An exposed β-strand poses a particular chemical problem: a binder must offer its backbone and side chains something better than the water that already surrounds them. The target here, a sequence from Streptomyces acetyl-CoA synthetase that may represent a single domain, presented strands rich in small residues, flanked by loops bearing both charges. The binder was a nanobody.

Target sequence: MTPSSSPRGTTTATPSSGCVAGSATVTHSSGDASVESLCVRSGTTVTVVLEPRSQGSWPQPRSSNPMLALVASSVADGKGGLRVTVRAARIGAASVTWGPENAPLFTLRLSVAAYPVQ

Starting nanobody: QVQLQESGGGLVQPGSSLRLSCAASGFDFSSSEMHWVRQAPGKGPEWVSIIDGSDGDTNYATSVKGRFSISRDNPSKTLYLQMNSLRPEDSAVYYCARLLILAEDGDRFEVRFKYRGQGTQVTVSS

A model of the two together, with the target as the first chain:
């Protein structure tokens, strides 16, 4: 099987309804909504691509619960953007936030899936 | 208001070439990564290609690598897809897009559009 050339990380297990698995890329610009939500399965790697801002660089992110959503890397692209890798390690909910706690520039809300059985 | 408008599709024979165009407005095109995504009837969306906003780096789905070429002209705010050596399996509606989410799960893609155009139909038939 030929390796895929799309912009993504290592693929993993099958998703269930409403949540992604394997790998995901979320792309954000400062003009987009400041809060984004994504449901993933445990073990998913989420890459957050922050496009350059008109006013300064992106600050480093912080996770509300590193046990569930670990910021594994955060690398500036040299042009004002930031590429962040988040590993969804445990079932639950966490936020990854850029900027001041009282006025975040962007918040990614991750639900690490517990799929409904009903 | 963000607008994306694809054009250049058509009915062609296998082995032919087509060049798709996408006119963009309402956002900072030159700093934005742009994608082509295609969708055949009865199938989910299939990611085709990306071009980076900052360095103009490109990448392609394995199914089109070596045959398709993405490019952009930032002054005219236009995205292009040059499609060579077209095959019947390339038949689809092609969308110029900004993506919110691109996920790969095995051989399948999950795509959530931030913005897309109306699409342009490409039909490759002998």
């Amino acid at each position: 099987m030929t390796p895929s050339s799309s912009p993504r990380g290592t693929t993993t297990a099958t998703p269930s309804s409403g949540c992604v698995a394997g790998s995901a890329t979320v792309t954000h610009s400062s003009g987009d909504a400041s809060v984004e939500s994504l449901c993933v399965r445990s073990g998913t790697t989420v890459t957050v691509v922050l496009e350059p801002r008109s006013q300064g660089s992106w600050p480093q992110p912080r996770s509300s619960n590193p046990m569930l959503a670990l910021v594994a890397s955060s690398v500036a692209d040299g042009k004002g953007g930031l590429r962040v890798t988040v590993r969804a390690a445990r079932i639950g909910a966490a936020s990854v936030t850029w900027g001041p706690e009282n006025a975040p520039l962007f918040t990614l809300r991750l639900s690490v899936a517990a799929y409904p059985v009903q | 208001q963000v607008q994306l408008q694809e054009s250049g599709g058509g009915l062609v024979q296998p082995g032919s070439s087509l060049r798709l165009s996408c006119a963009a407005s309402g956002f900072d095109f030159s700093s934005s990564e742009m994608h082509w995504v295609r969708q055949a009837p009865g199938k989910g969306p299939e990611w085709v290609s990306i071009i980076d906003g900052s360095d103009g780096d490109t990448n392609y789905a394995t199914s089109v690598k070596g045959r398709f070429s993405i490019s952009r002209d930032n002054p005219s705010k236009t995205l292009y897809l040059q499609m060579n050596s077209l095959r019947p399996e390339d038949s689809a509606v092609y969308y110029c897009a900004r993506l919110l989410i691109l996920a790969e799960d095995g051989d399948r893609f999950e795509v959530r559009f931030k913005y897309r155009g109306q699409g342009t139909q490409v039909t490759v038939s002998s």

Every structure and binding effect described here was computed, and none was measured. Each variant was made from the best design so far, the incumbent, and compared with it. Numbering is sequential along each chain and follows no antibody scheme. Residues belong to the nanobody unless assigned to the target.

## Variant 1: L102N and D107E

Both substitutions lay in CDR3, the third binding loop. L102 rested against target P7 and formed a backbone hydrogen bond with target T25, while D107 had no steady partner. Predicted binding was weaker, and the variant could not be placed reliably. Losing leucine's nonpolar surface may have mattered, but the two effects could not be separated.

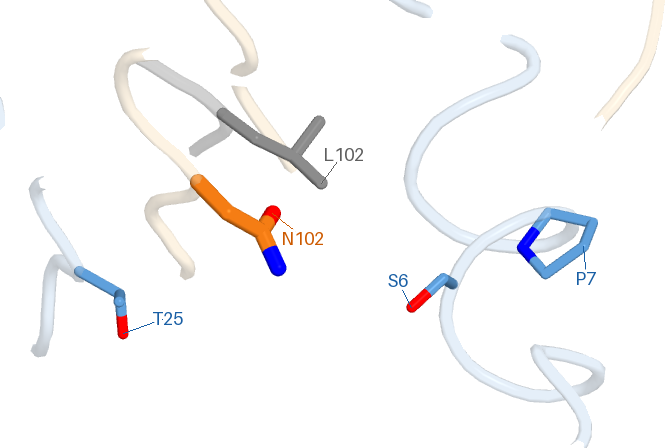
L102N near target S6, P7 and T25, with the old side chain gray, the new one orange and target residues blue. The close-ups each come from a single predicted structure, whose polar contacts are dashed; a bond that most other predictions lack is treated as absent in the text.

## Variant 2: A103S and G106Y

In CDR3, A103 nestled against target V20 and A24, and G106 made no lasting contact. The variant ranked lower, with no dependable binding geometry. A hydroxyl may have suited the small nonpolar patch poorly, or replacing glycine may have strained the loop.

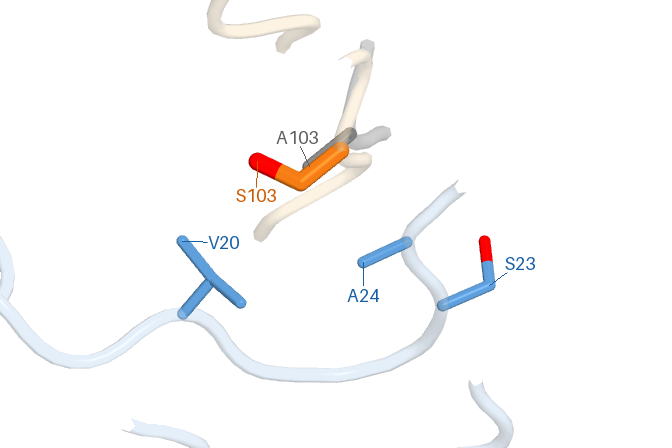
A103S beside target V20, S23 and A24.

## Variant 3: I101S

This substitution replaced a CDR3 isoleucine that lay against target L38. The result was a large predicted loss. No convincing complex emerged, probably because small, polar serine could not supply the same hydrophobic contact.

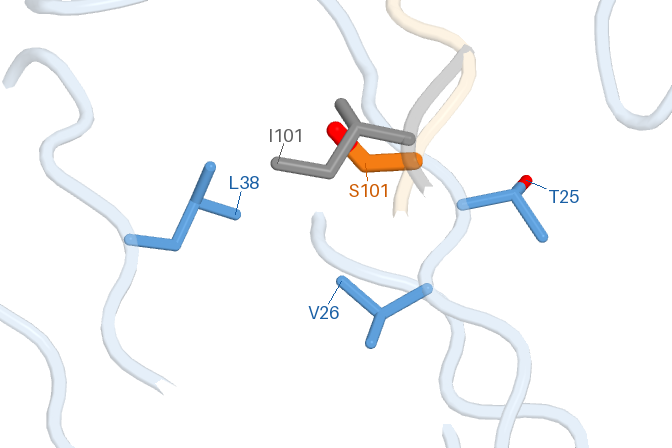
I101S with target T25, V26 and L38.

## Variant 4: R112N

R112, late in CDR3, only grazed target L38. Asparagine was predicted to destabilize the complex severely, and the nanobody's placement became uncertain. So slight a contact did not explain the loss, although arginine's charge or reach may have been important.

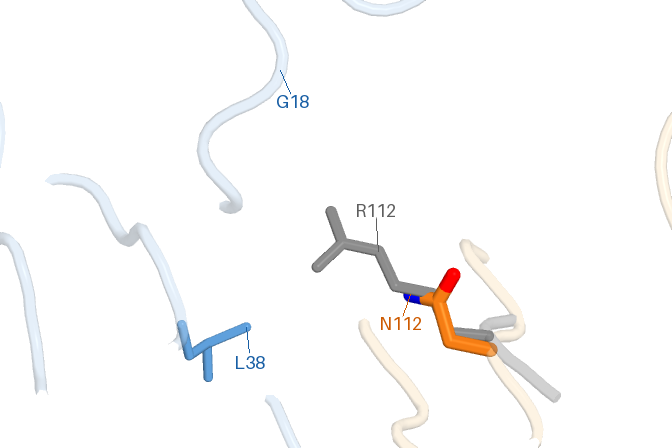
R112N near target G18 and L38.

## Variant 5: S32G and D105S

S32 in CDR1 brushed target E51, and D105 in CDR3 leaned on target A21. Predicted binding was essentially unchanged, so the starting design remained the incumbent. Both new residues touched the same partners lightly. As the nanobody shifted, the hydrogen bond to target S29 passed from R98 to K114, while E33 lost its packing on target T27 and its backbone hydrogen bond to target E51. The interface apparently tolerated some rearrangement.

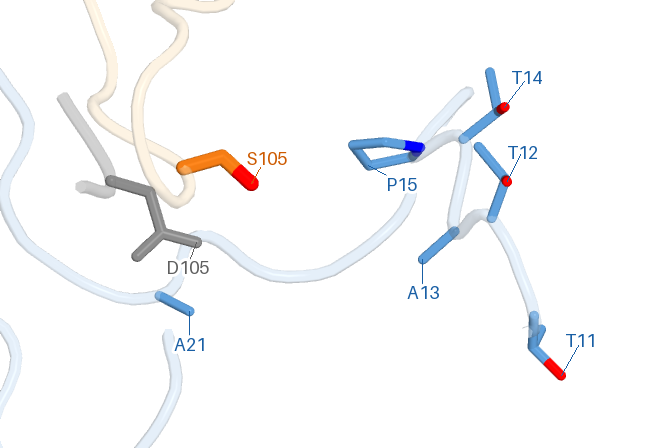
D105S with target T11, T12, A13, T14, P15 and A21.

## Variant 6: E104Q

E104 in CDR3 lay against target R8 and formed a salt bridge with it, while its backbone paired with that of target S23. The neutral amide brought a large predicted gain, and this variant became the incumbent. The nanobody repositioned, and Q104 kept only the backbone bond.

These contacts alone did not explain the gain. An exposed salt bridge often barely repays the cost of stripping water from its charges, and removing this one may have allowed a better overall fit.

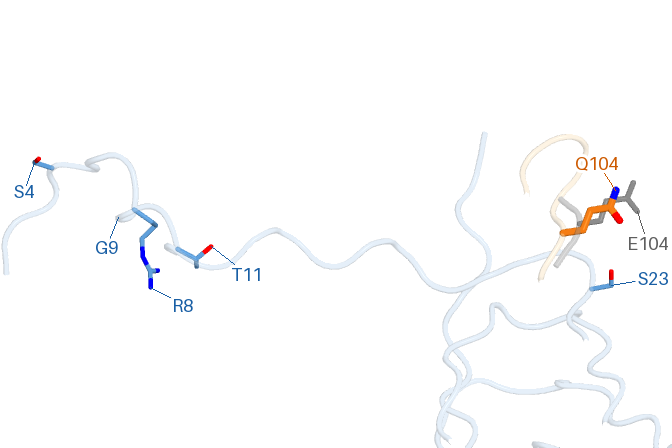
E104Q among target S4, R8, G9, T11 and S23.

## Variant 7: L100I and Q104A

In the new incumbent, CDR3 residues L100 and Q104 made backbone hydrogen bonds with target T27 and S23, respectively. Replacing both weakened predicted binding. The bonds survived, and I100 added packing against target E36, so the contacts offered no clear cause. Branching nearer the backbone at position 100, or shortening at 104, may have carried a cost.

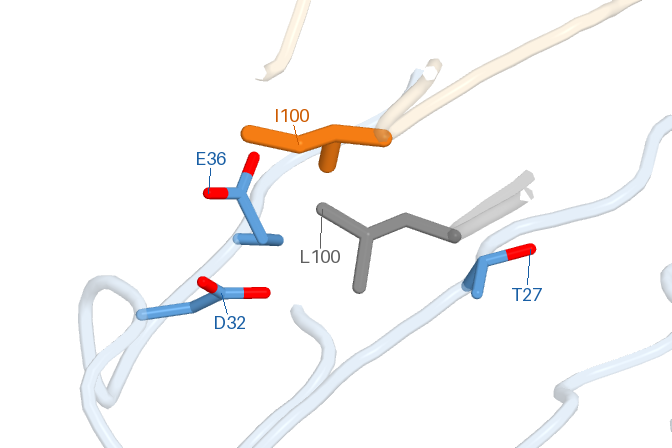
L100I beside target T27, D32 and E36.

## Variant 8: I101N and Q104S

The side chain of I101 met target L38, and the backbone of Q104 bonded to target S23. This variant ranked far lower and had no well-defined position on the target. The resemblance to I101S suggested that polarity at position 101 was again responsible, though Q104S could have contributed.

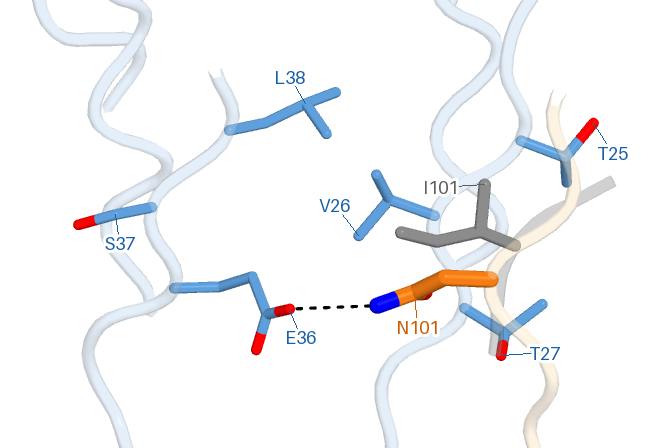
I101N with target T25, V26, T27, E36, S37 and L38.

## Variant 9: V111F

V111 in CDR3 had no persistent contact with the target. Phenylalanine left the ranking about the same and was not retained. F111 also found no steady partner, which may explain the indifference, although a shift brought D105 against target G22.

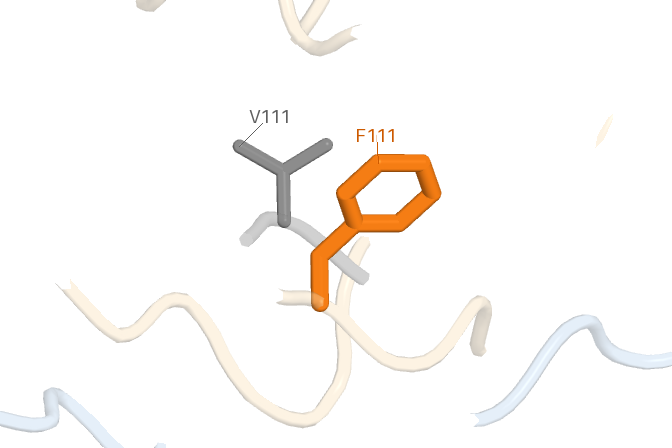
V111F, with no target residue close enough to be drawn.

## Variant 10: L102Y and D105E

L102 paired with the backbone of target T25, and D105 rested on target A21. Together, the substitutions were predicted to destabilize the complex. Both contacts persisted in a shifted arrangement, in which Y102 also packed against target T25 and E105 hydrogen-bonded to target Y115. The added contacts did not account for the loss; perhaps the larger side chains compromised the fit elsewhere.

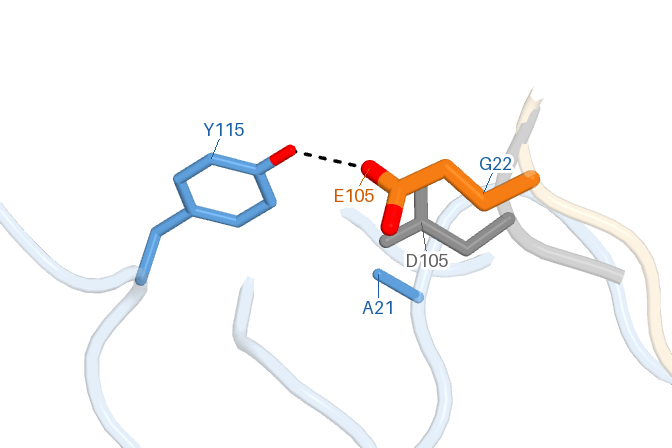
D105E near target A21, G22 and Y115.

## Variant 11: D105F

Here the aspartate against target A21 was exchanged for an aromatic residue. A predicted loss followed. F105 kept that contact and gained no other, suggesting that this target loop had little to offer a large hydrophobic ring.

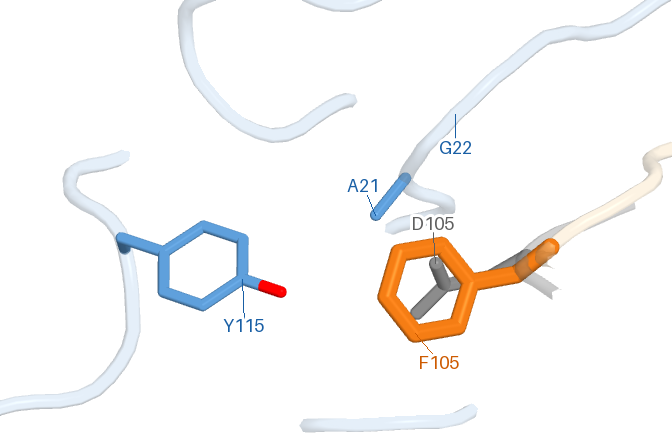
D105F near target A21, G22 and Y115.

## Variant 12: E33I and F109Y

E33 in CDR1 hydrogen-bonded to target T27, while F109 in CDR3 had no steady contact in the incumbent. Predicted binding was stronger, and both substitutions were carried forward.

I33 packed against target V49 and made a backbone hydrogen bond to target E51, whereas Y109 remained unengaged. Isoleucine plausibly matched the nonpolar valine and removed a negative charge that had lain near target E51 in the starting design. Neither substitution was tested alone, however, so the credit remained uncertain.

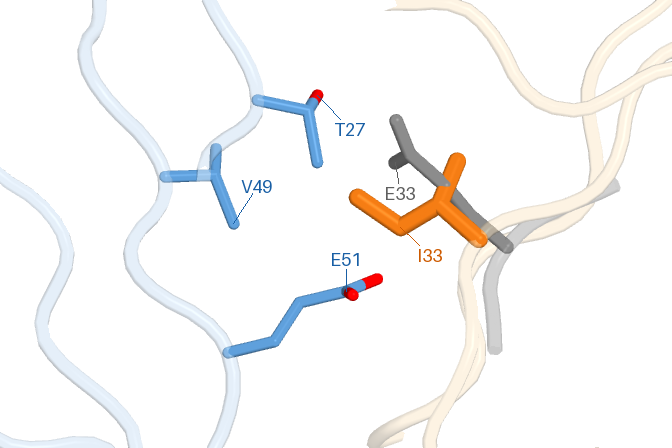
E33I with target T27, V49 and E51.

## Variant 13: V111F and F113L

Neither of these CDR3 residues touched the target consistently. The double variant ranked higher and became the incumbent. In the shifted complex, F111 grazed target T11 and L113 grazed target R8, contacts too slight to explain the gain. V111F alone had been neutral in an earlier background, so the benefit might have come from F113L, from the pair, or from their interplay with the intervening substitutions.

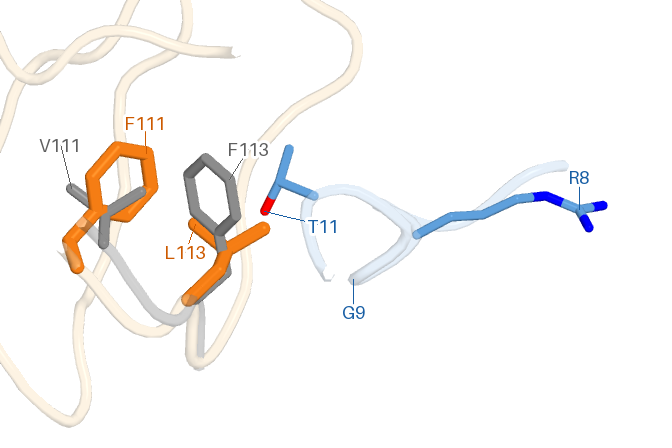
V111F and F113L near target R8, G9 and T11, with the old binder superimposed on the new pose.

## Variant 14: S32K and L99Q

S32 in CDR1 lightly touched target E51, as L99 in CDR3 did target T27. Predicted binding was much weaker, and no reliable arrangement was found. Any attraction between lysine and target E51 was apparently insufficient. Lysine may have crowded CDR1, or glutamine may have disturbed hydrophobic support at the base of CDR3.

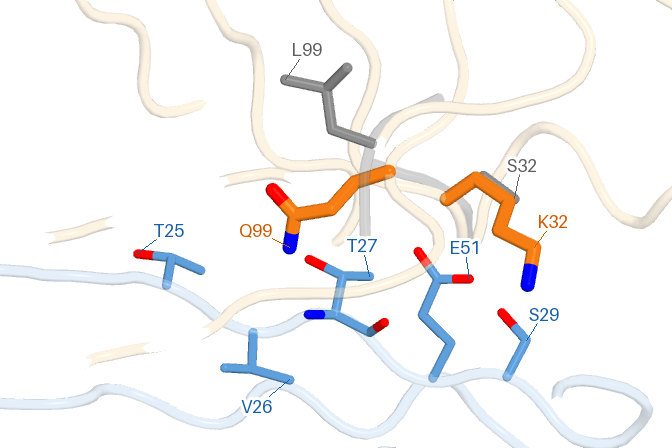
S32K and L99Q superimposed on the earlier design's pose, with target T25, V26, T27, S29 and E51.

## Variant 15: S32A

This substitution removed the hydroxyl from the serine that brushed target E51. The ranking hardly moved, and the incumbent stayed. A32 kept the light contact, although the nanobody shifted and S54 in CDR2 lost its backbone hydrogen bond to target K79. The hydroxyl at position 32 seemed dispensable.

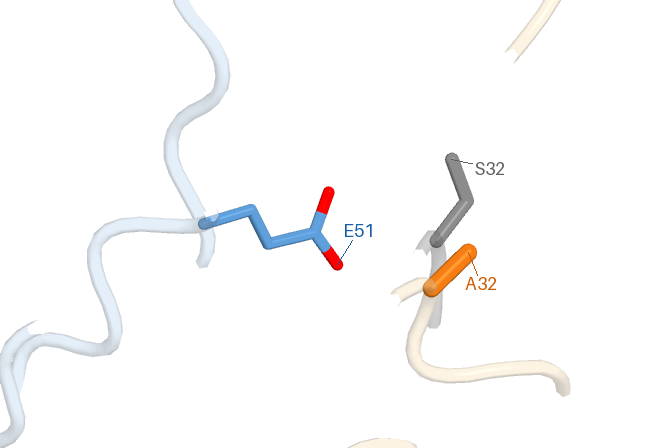
S32A beside target E51.

## Variant 16: L99T

L99, with its marginal contact to target T27, was now changed alone. The predicted loss was large. T99 still skimmed the same residue, but the nanobody moved: S31 left target P52, and I33 lost target V49 and E51. Instead, I33 and D52 met target T10, and framework residue I50 met target T11. Leucine probably helped hold the binding loops in position, a role also consistent with the variant containing L99Q.

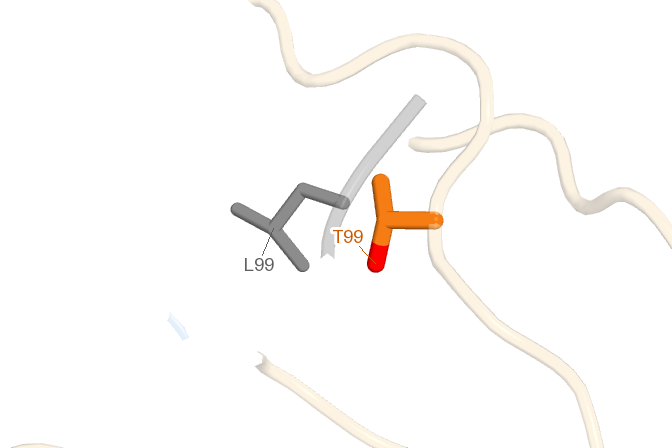
L99T, with no target residue near enough to be shown.

## Variant 17: I101V

The isoleucine against target L38 was shortened by one carbon. There was no appreciable predicted gain or loss, and the incumbent was kept. After a shift, V101 lightly touched target T25, V26, E36 and L38. Set beside the serine and asparagine variants, this suggested that hydrophobic character mattered more than exact size.

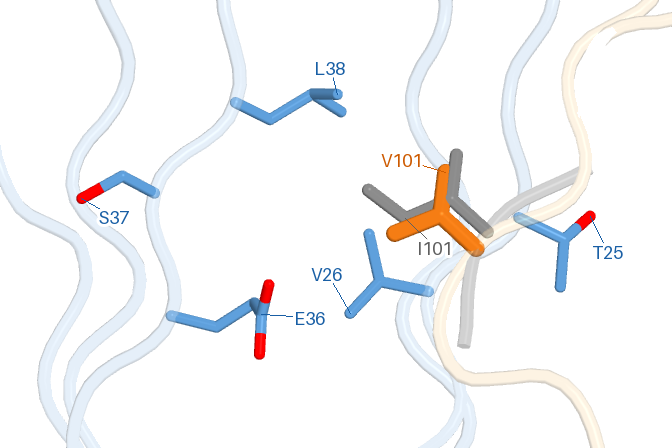
I101V with target T25, V26, E36, S37 and L38.

## The final design and the target's preferences

Variant 13 was the best overall and ranked far higher than the starting design. It carried E33I, E104Q, F109Y, V111F and F113L.

Final nanobody: QVQLQESGGGLVQPGSSLRLSCAASGFDFSSSIMHWVRQAPGKGPEWVSIIDGSDGDTNYATSVKGRFSISRDNPSKTLYLQMNSLRPEDSAVYYCARLLILAQDGDRYEFRLKYRGQGTQVTVSS

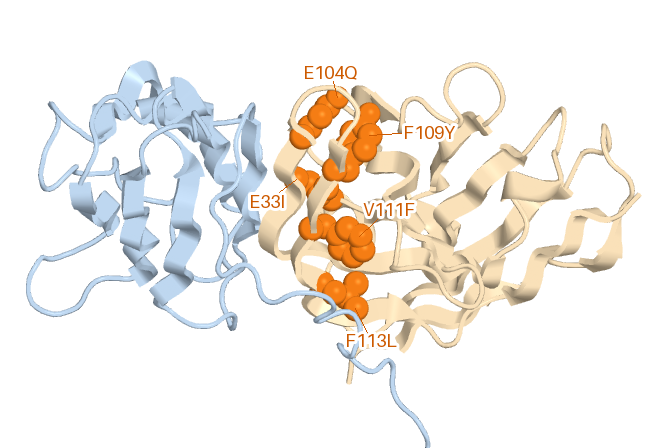
The whole final complex, with the target pale blue, the binder pale orange and side chains that differ from the start as orange spheres.

The predictions favored a CDR3 that ran alongside the target strand, with the backbones of L100, L102 and Q104 hydrogen-bonded to target T27, T25 and S23. Between them, position 101 needed a branched hydrophobic residue, isoleucine or valine, facing target L38, and the small A103 fitted against target V20 and A24. Neutral glutamine was strongly preferred to glutamate at 104. D105 rested on target A21 and G22, where larger residues brought no predicted benefit.

Around this core, the favored design matched charges: R98, R112 and K114 formed salt bridges with target E51, E36 and D32, respectively, and D52 formed one with target R83. Of these positions only 112 was varied, and arginine was much preferred to asparagine. I33 and S31 lay against target V49 and P52, while S54 engaged target D77 and K79. Small residues were tolerated at 32, and F111 with L113 was favored as a pair.

The predictions argued against polar residues at 99 or 101, a bulky ring at 105 and, less certainly, an acid at 33 near target E51. They also favored keeping L99 despite its faint contact, and avoiding glutamate at 104 even though it offered a salt bridge.